Q: What is the target?

A: A nucleotidyltransferase domain-containing protein from Actinomycetota, possibly just one domain of it.

Q: Here are the starting sequences.

Target: MRPAAVLERRRAERAGLLASARAFVARLPDALGLRAVAVFGSVARGDFNVWSDVDVLIVAEGLSDDYWSRLAALGDVPSGIEPVVWTSSEWSRQRARGNPIALEAERHGVWLVGSPEQLAV

Minibinder, 89 residues: SELEEALRERLERYGDTFSGSSFERELFELKLNEKQAEEFAEIMIKLMKEELEKSPSGKKDKAKKEKLLERRKKKMAEIAAEYIEALKQ

Predicted starting complex, target first:
């Protein structure tokens, strides 16, 4: 297979994975009060394989302080989507503490809703 | 154990970062041997169950939370198995 054809296939595969994340985000309940959504991890970096999950960071205002309740509030999560769910205050705290997910999302994330600049204020 | 204490400190520091992606990253960065990789996965499942038990029970969310836990357990087992297989190369 020619190098240009390999690169084009990889781009199409990544685009498909990003599209699945966009479809998931479109189905999220309005009651969550979404502020931002970023794809992070191997799909955002481009080093995914065919079995990789799409890691999705969700920042929202209407979340419980309880982690498991936050996950349940998302509704159905499709196979292959791995959500991380933070409140706005959690984002600020985790970023200040150097949480690798926050740092990676800022540096390499594909932001589907909002931006890291908007979360910084 | 020392590993369990370190993982509890991580949970206290970062809280809500039990994603499969975070778990995969830590396994590879810690360079654990096969026995340690099994312990890591077992400890993480234990900690996730403890967090789930603390979660407020209510309404109809219990079944959703248990399905999410089972999904995470399966993912952790897959990641640990892949890591252990990679060590044999």
């Amino acid at each position: 297979m020619r190098p240009a054809a390999v690169l084009e296939r990889r781009r199409a595969e990544r685009a498909g994975l990003l599209a699945s994340a966009r479809a998931f985000v479109a189905r999220l309940p309005d009651a969550l009060g979404l502020r931002a959504v970023a794809v992070f991890g191997s799909v955002a970096r481009g080093d995914f394989n065919v079995w990789s999950d799409v890691d999705v960071l969700i920042v929202a205002e209407g979340l419980s302080d309880d982690y498991w309740s936050r996950l349940a509030a998302l509704g159905d999560v499709p196979s292959g989507i791995e959500p991380v769910v933070w409140t706005s205050s959690e984002w600020s705290r985790q970023r200040a503490r150097g949480n690798p997910i926050a740092l990676e999302a800022e540096r390499h994330g594909v932001w589907l809703v909002g931006s890291p600049e908007q979360l910084a204020v | 154990s020392e590993l369990e204490e370190a993982l509890r400190e991580r949970l206290e520091r970062y809280g809500d970062t039990f994603s499969g992606s975070s778990f995969e990253r830590e396994l590879f960065e810690l360079k654990l041997n096969e026995k340690q990789a099994e312990e890591f996965a077992e400890i993480m499942i234990k900690l996730m169950k403890e967090e789930l038990e603390k979660s407020p029970s209510g309404k109809k969310d219990k079944a959703k939370k248990e399905k999410l836990l089972e999904r995470r357990k399966k993912k952790m087992a897959e990641i640990a198995a892949e890591y252990i297989e990679a060590l044999k190369q």

Where is the site?

A: It spans the target's helix around W68, the strand around E82, nearby loops, and the stretch from R93 to E104. Every structure and binding outcome here is a computational prediction, not a measurement.

Q: Should the binder mutation R72->N be considered a downgrade from the starting design?

A: Yes, a large predicted downgrade. In helix 4, R72 forms a salt bridge with target E82 and hydrogen bonds to Y67 and the P83 backbone. Shorter, neutral asparagine yields no reliable pose, suggesting that this design depends on those links. The start remains the running best.

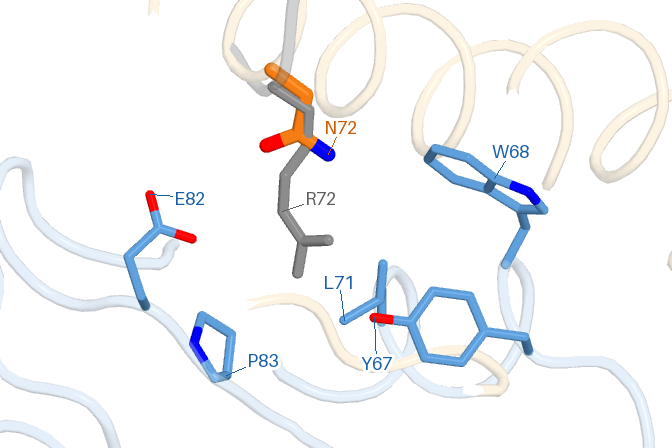
R72->N overlaid on the earlier pose near target Y67, E82 and P83, with the old side chain gray, the new orange and target residues blue. Here and below, any dashes link polar atoms that lie close in one sampled model; some don't hold up in repeat predictions, and the text doesn't count them.

Q: What would you expect from T17->D?

A: Expect weaker binding. Loop residue T17 has no steady contact, and aspartate only grazes target Y67 and V84, perhaps poor company for a charge. Binder K65 also loses its packing on target A72. Threonine stays.

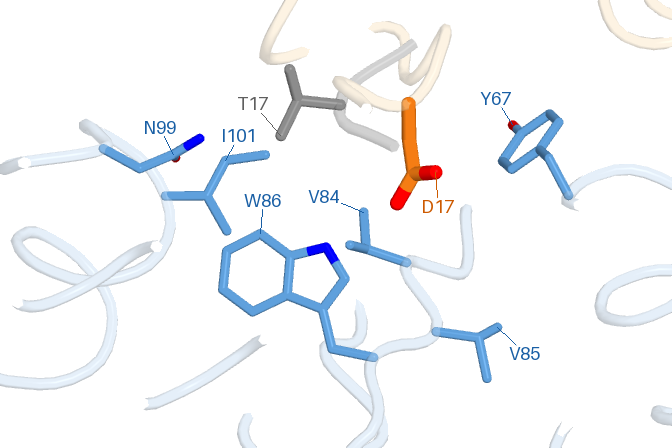
T17->D near target Y67 and V84.

Q: Does A63->K reduce binding?

A: Yes, in the prediction, so it is dropped. Neither side chain makes steady target contact from this helix 4 position. Binder K65 again leaves target A72, but the contacts don't show why.

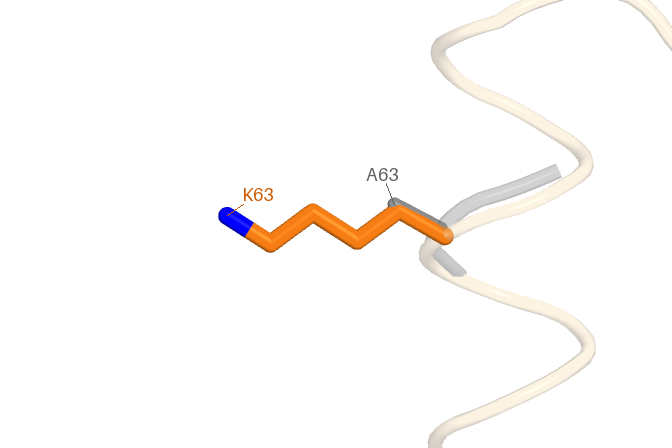
A63->K, with no target residue close enough to draw.

Q: Does E51->K improve, impair or maintain binding?

A: It is predicted to impair it, and is discarded. Both side chains merely brush target W68 from helix 3. Binder R13 and Y14 lose backbone hydrogen bonds to target R97 and Q94, so the charge reversal may act indirectly.

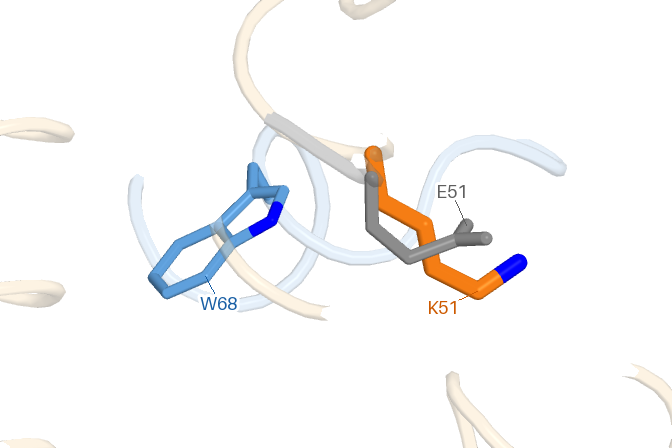
E51->K beside target W68.

Q: Should I expect F18->L with G20->P to leave binding intact, or change it?

A: Expect a change for the better, making this the running best. Loop position 18 still only skims target Y67, while P20 packs against target E82, which glycine hardly reached. Proline may also stiffen the start of helix 2, though neither mutation is isolated. Binder R13 and Y14 trade their backbone bonds for packing on target P100 and I101, and binder T17 bonds to target N99.

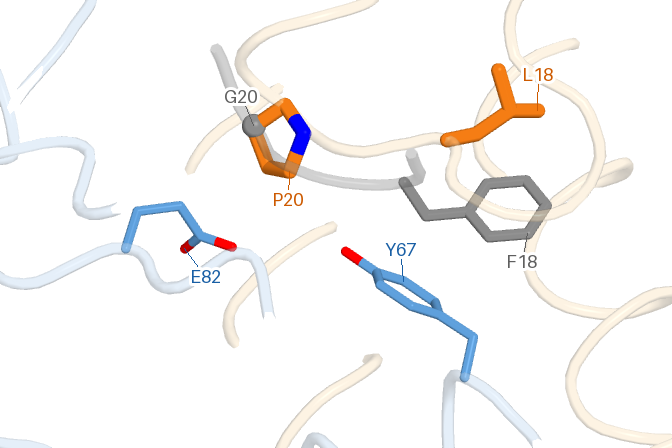
F18->L and G20->P near target Y67 and E82.

Q: Does R72->N make this running best a weaker binder?

A: No, a stronger one by prediction, and it is kept. Asparagine gives up the links to target E82 and P83 and just grazes Y67. However, the pose shifts, and binder Y14 leaves target P100 and I101 to form backbone bonds with R93 and Q94. The preceding two mutations apparently allow an arrangement that no longer needs the arginine.

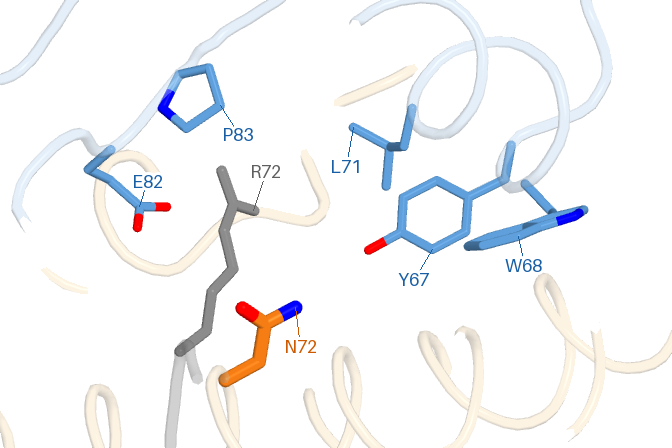
R72->N near target Y67, E82 and P83.

Q: Is R25->Y a downgrade from the running best?

A: No, essentially a lateral move in the model, so R25 stays. From helix 2, arginine packs on target F40, P100 and I101 and pairs with E104, but sits near positive R45. Tyrosine keeps only the P100 contact. Relief of that repulsion and new packing in a shifted pose may offset the losses.

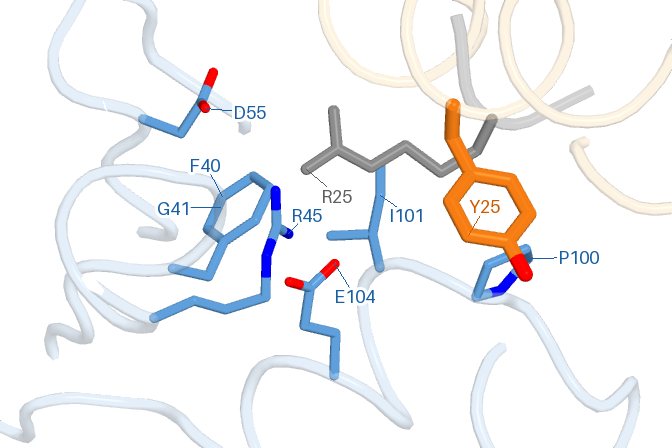
R25->Y among target F40, R45, P100, I101 and E104.

Q: What would you expect from D16->E, L52->P and L68->I together?

A: Expect much weaker binding, with no credible pose, so none is kept. Loop residue D16 had paired with target R70, while both leucines packed on target W68. Proline may distort helix 3, although the blame cannot be separated.

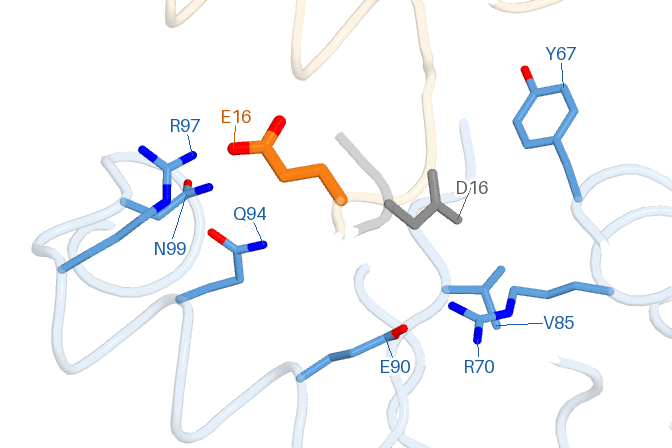
D16->E overlaid on the earlier pose near target Y67 and R70.

Q: Do K65->F and K75->W reduce binding?

A: Yes, sharply in the prediction, and both are dropped. In helix 4, K65 had lain against target W68, and K75 had formed salt bridges with target D53 and E82. Aromatic rings cannot supply that charge and may crowd the site. No dependable pose emerges.

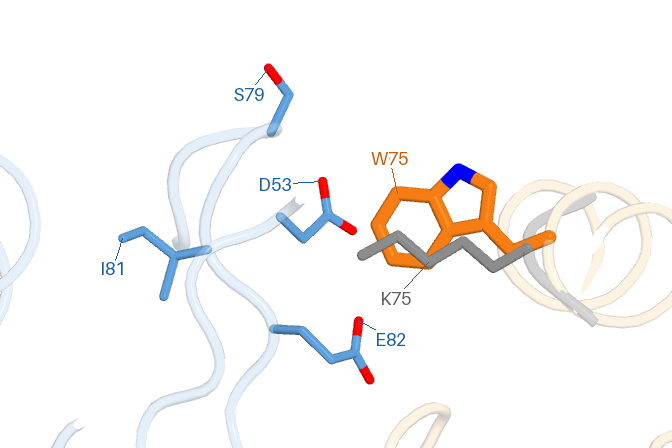
K75->W overlaid on the earlier pose near target D53 and E82.

Q: Do P20->G and K64->A improve, impair or maintain binding?

A: They are predicted to impair it severely, leaving the pose uncertain. P20 had rested on target E82, and K64, in helix 4, on target W68. Smaller residues plausibly remove support at both patches, so the running best stands.

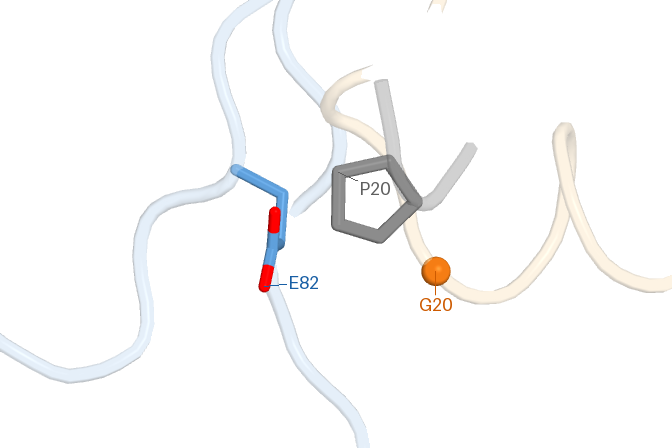
P20->G beside target E82.

Q: Would S55->P, K65->M and L68->F leave binding intact, or change it?

A: Expect a change much for the worse, so none carries forward. All three original residues pack on target W68, and loop residue S55 also hydrogen bonds to target D66. With no trustworthy pose for the variant, it seems that added hydrophobicity cannot replace this fit.

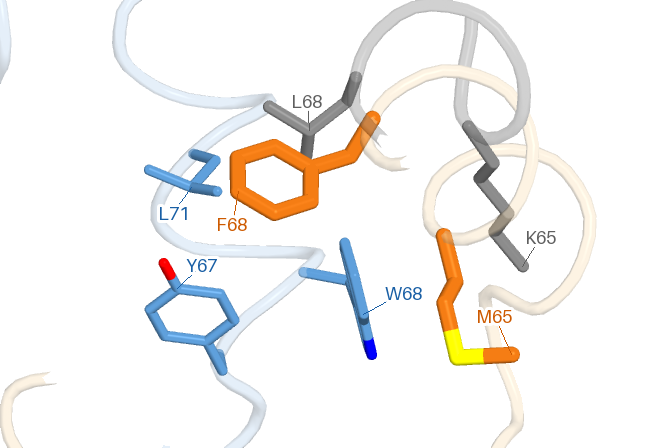
K65->M and L68->F near target Y67, W68 and L71.

Q: Do R10->L, R25->M and R71->L make this a weaker binder?

A: Yes, far weaker by prediction, and all are discarded. L10 removes a like-charge encounter between helix 1 and target R97. M25 keeps arginine's packing but loses the salt bridge to target E104. In helix 4, L71 forfeits hydrogen bonds to the backbone of target P78, S79 and I81, and the pose shifts. Since Y25 lost that salt bridge harmlessly, position 71 is the likelier culprit, though it is not isolated.

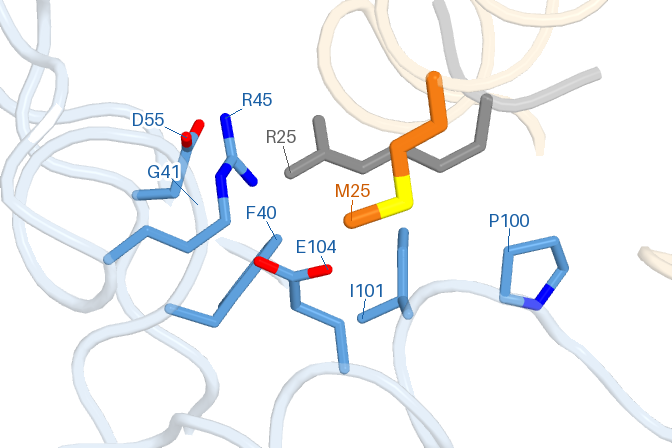
R25->M among target F40, P100, I101 and E104.

Q: Is the design with Y14->A, G15->D and M48->Q a downgrade?

A: No, a predicted upgrade, and the new running best. In helix 1, position 14 moves its backbone bonding from target R93 and Q94 to R97. In the following loop, glycine barely met target R93, whereas D15 forms a salt bridge with it and a backbone bond with Q94. In helix 3, M48 only brushed target Y67, but Q48 packs on W68 and adds a backbone bond there. An acid should suit this arginine-rich patch, but credit belongs to the trio.

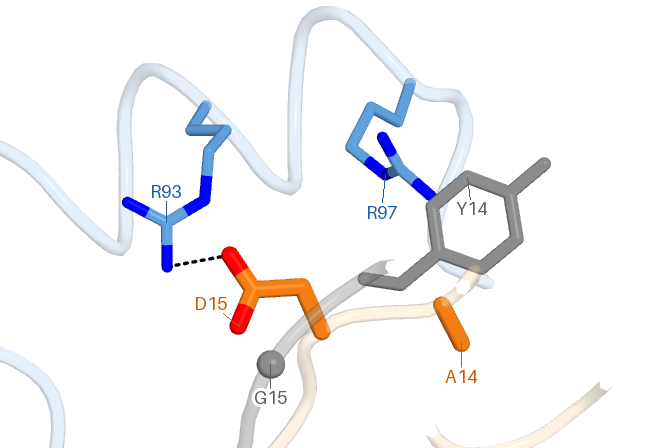
Y14->A and G15->D near target R93 and R97, with the old binder overlaid on the new pose.

Q: What would you expect from D61->E?

A: Expect roughly unchanged binding, so D61 stays. Aspartate makes no steady contact from helix 4, and the longer glutamate only grazes target S69. Binder D16 and K65 lose contacts with target N99 and A72 at little apparent cost.

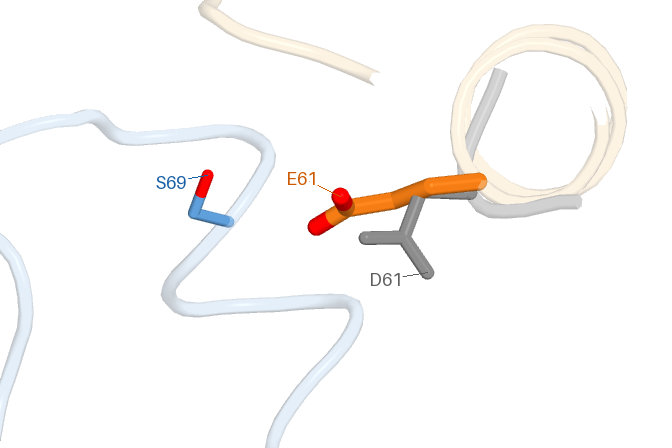
D61->E near target S69.

Q: Does R13->E reduce binding?

A: No, predicted binding holds, and R13 is retained. Both residues make a backbone hydrogen bond from helix 1 to target R97, which may explain why the charge matters little.

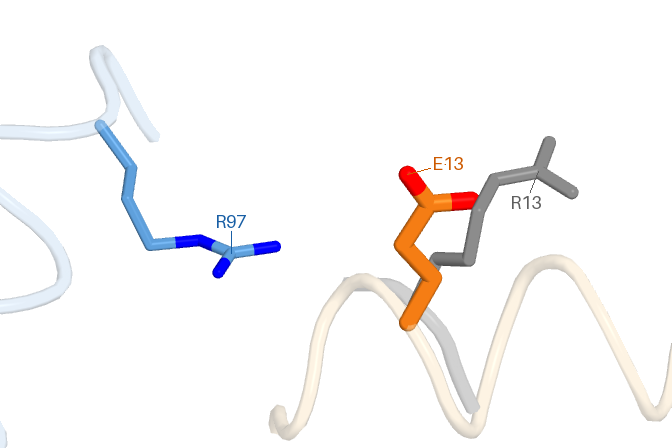
R13->E beside target R97.

Q: Do R13->Q, D15->A and K64->F improve, impair or maintain binding?

A: They are predicted to impair it, and are dropped. Q13 loses the bond to target R97, as does binder A14. A15 exchanges the links to target R93 and Q94 for packing on Y67. F64 still packs on target A72 but cannot hydrogen bond to its backbone as lysine does. The lost polar links probably outweigh the packing, with no single mutation isolated.

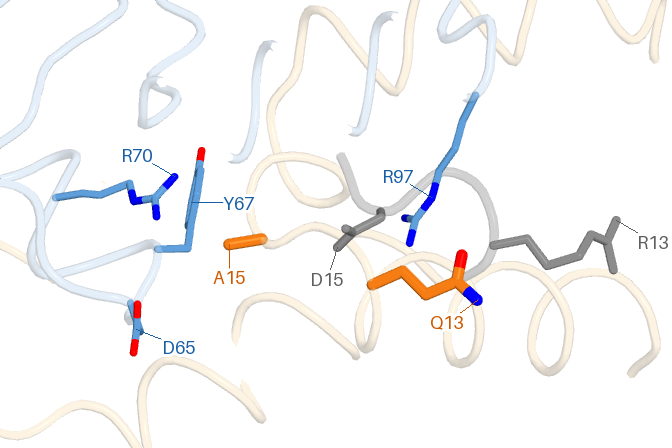
R13->Q and D15->A near target Y67 and R97, with the old binder overlaid on the new pose.

Q: Which design is best overall?

A: The one carrying Y14->A, G15->D, F18->L, G20->P, M48->Q and R72->N. It is predicted to bind far better than the start, with a confidently modelled interface.

Its sequence is: SELEEALRERLERADDTLSPSSFERELFELKLNEKQAEEFAEIMIKLQKEELEKSPSGKKDKAKKEKLLERNKKKMAEIAAEYIEALKQ

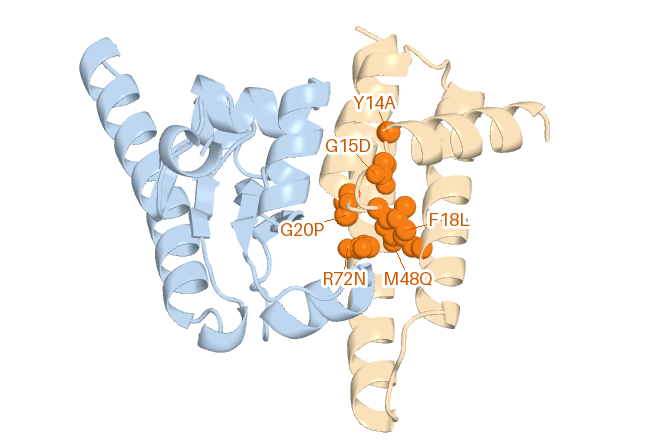
The final complex, with the target pale blue, the binder pale orange and the side chains that differ from the start as orange spheres.

Q: What does this target want from a binder?

A: The predictions favor a close fit around target W68, supplied by binder Q48, L52, S55, K65, L68 and L69. They favor long, basic side chains at binder 71, for the backbone of target P78 and I81, and at 75, for target D53. They also favor a small residue at binder 14, an acid at 15 facing target R93, and proline at 20 against target E82, though these preferences all come from combined mutations.

Binder 13 accepts either charge, and 25 takes arginine or tyrosine. Asparagine at 72 is favored only once L18 and P20 are present. The predictions argue against aspartate at binder 17, lysine at 51 or 63, and combinations that reshape the packing on target W68 or swap helix 4's polar contacts for hydrophobic ones.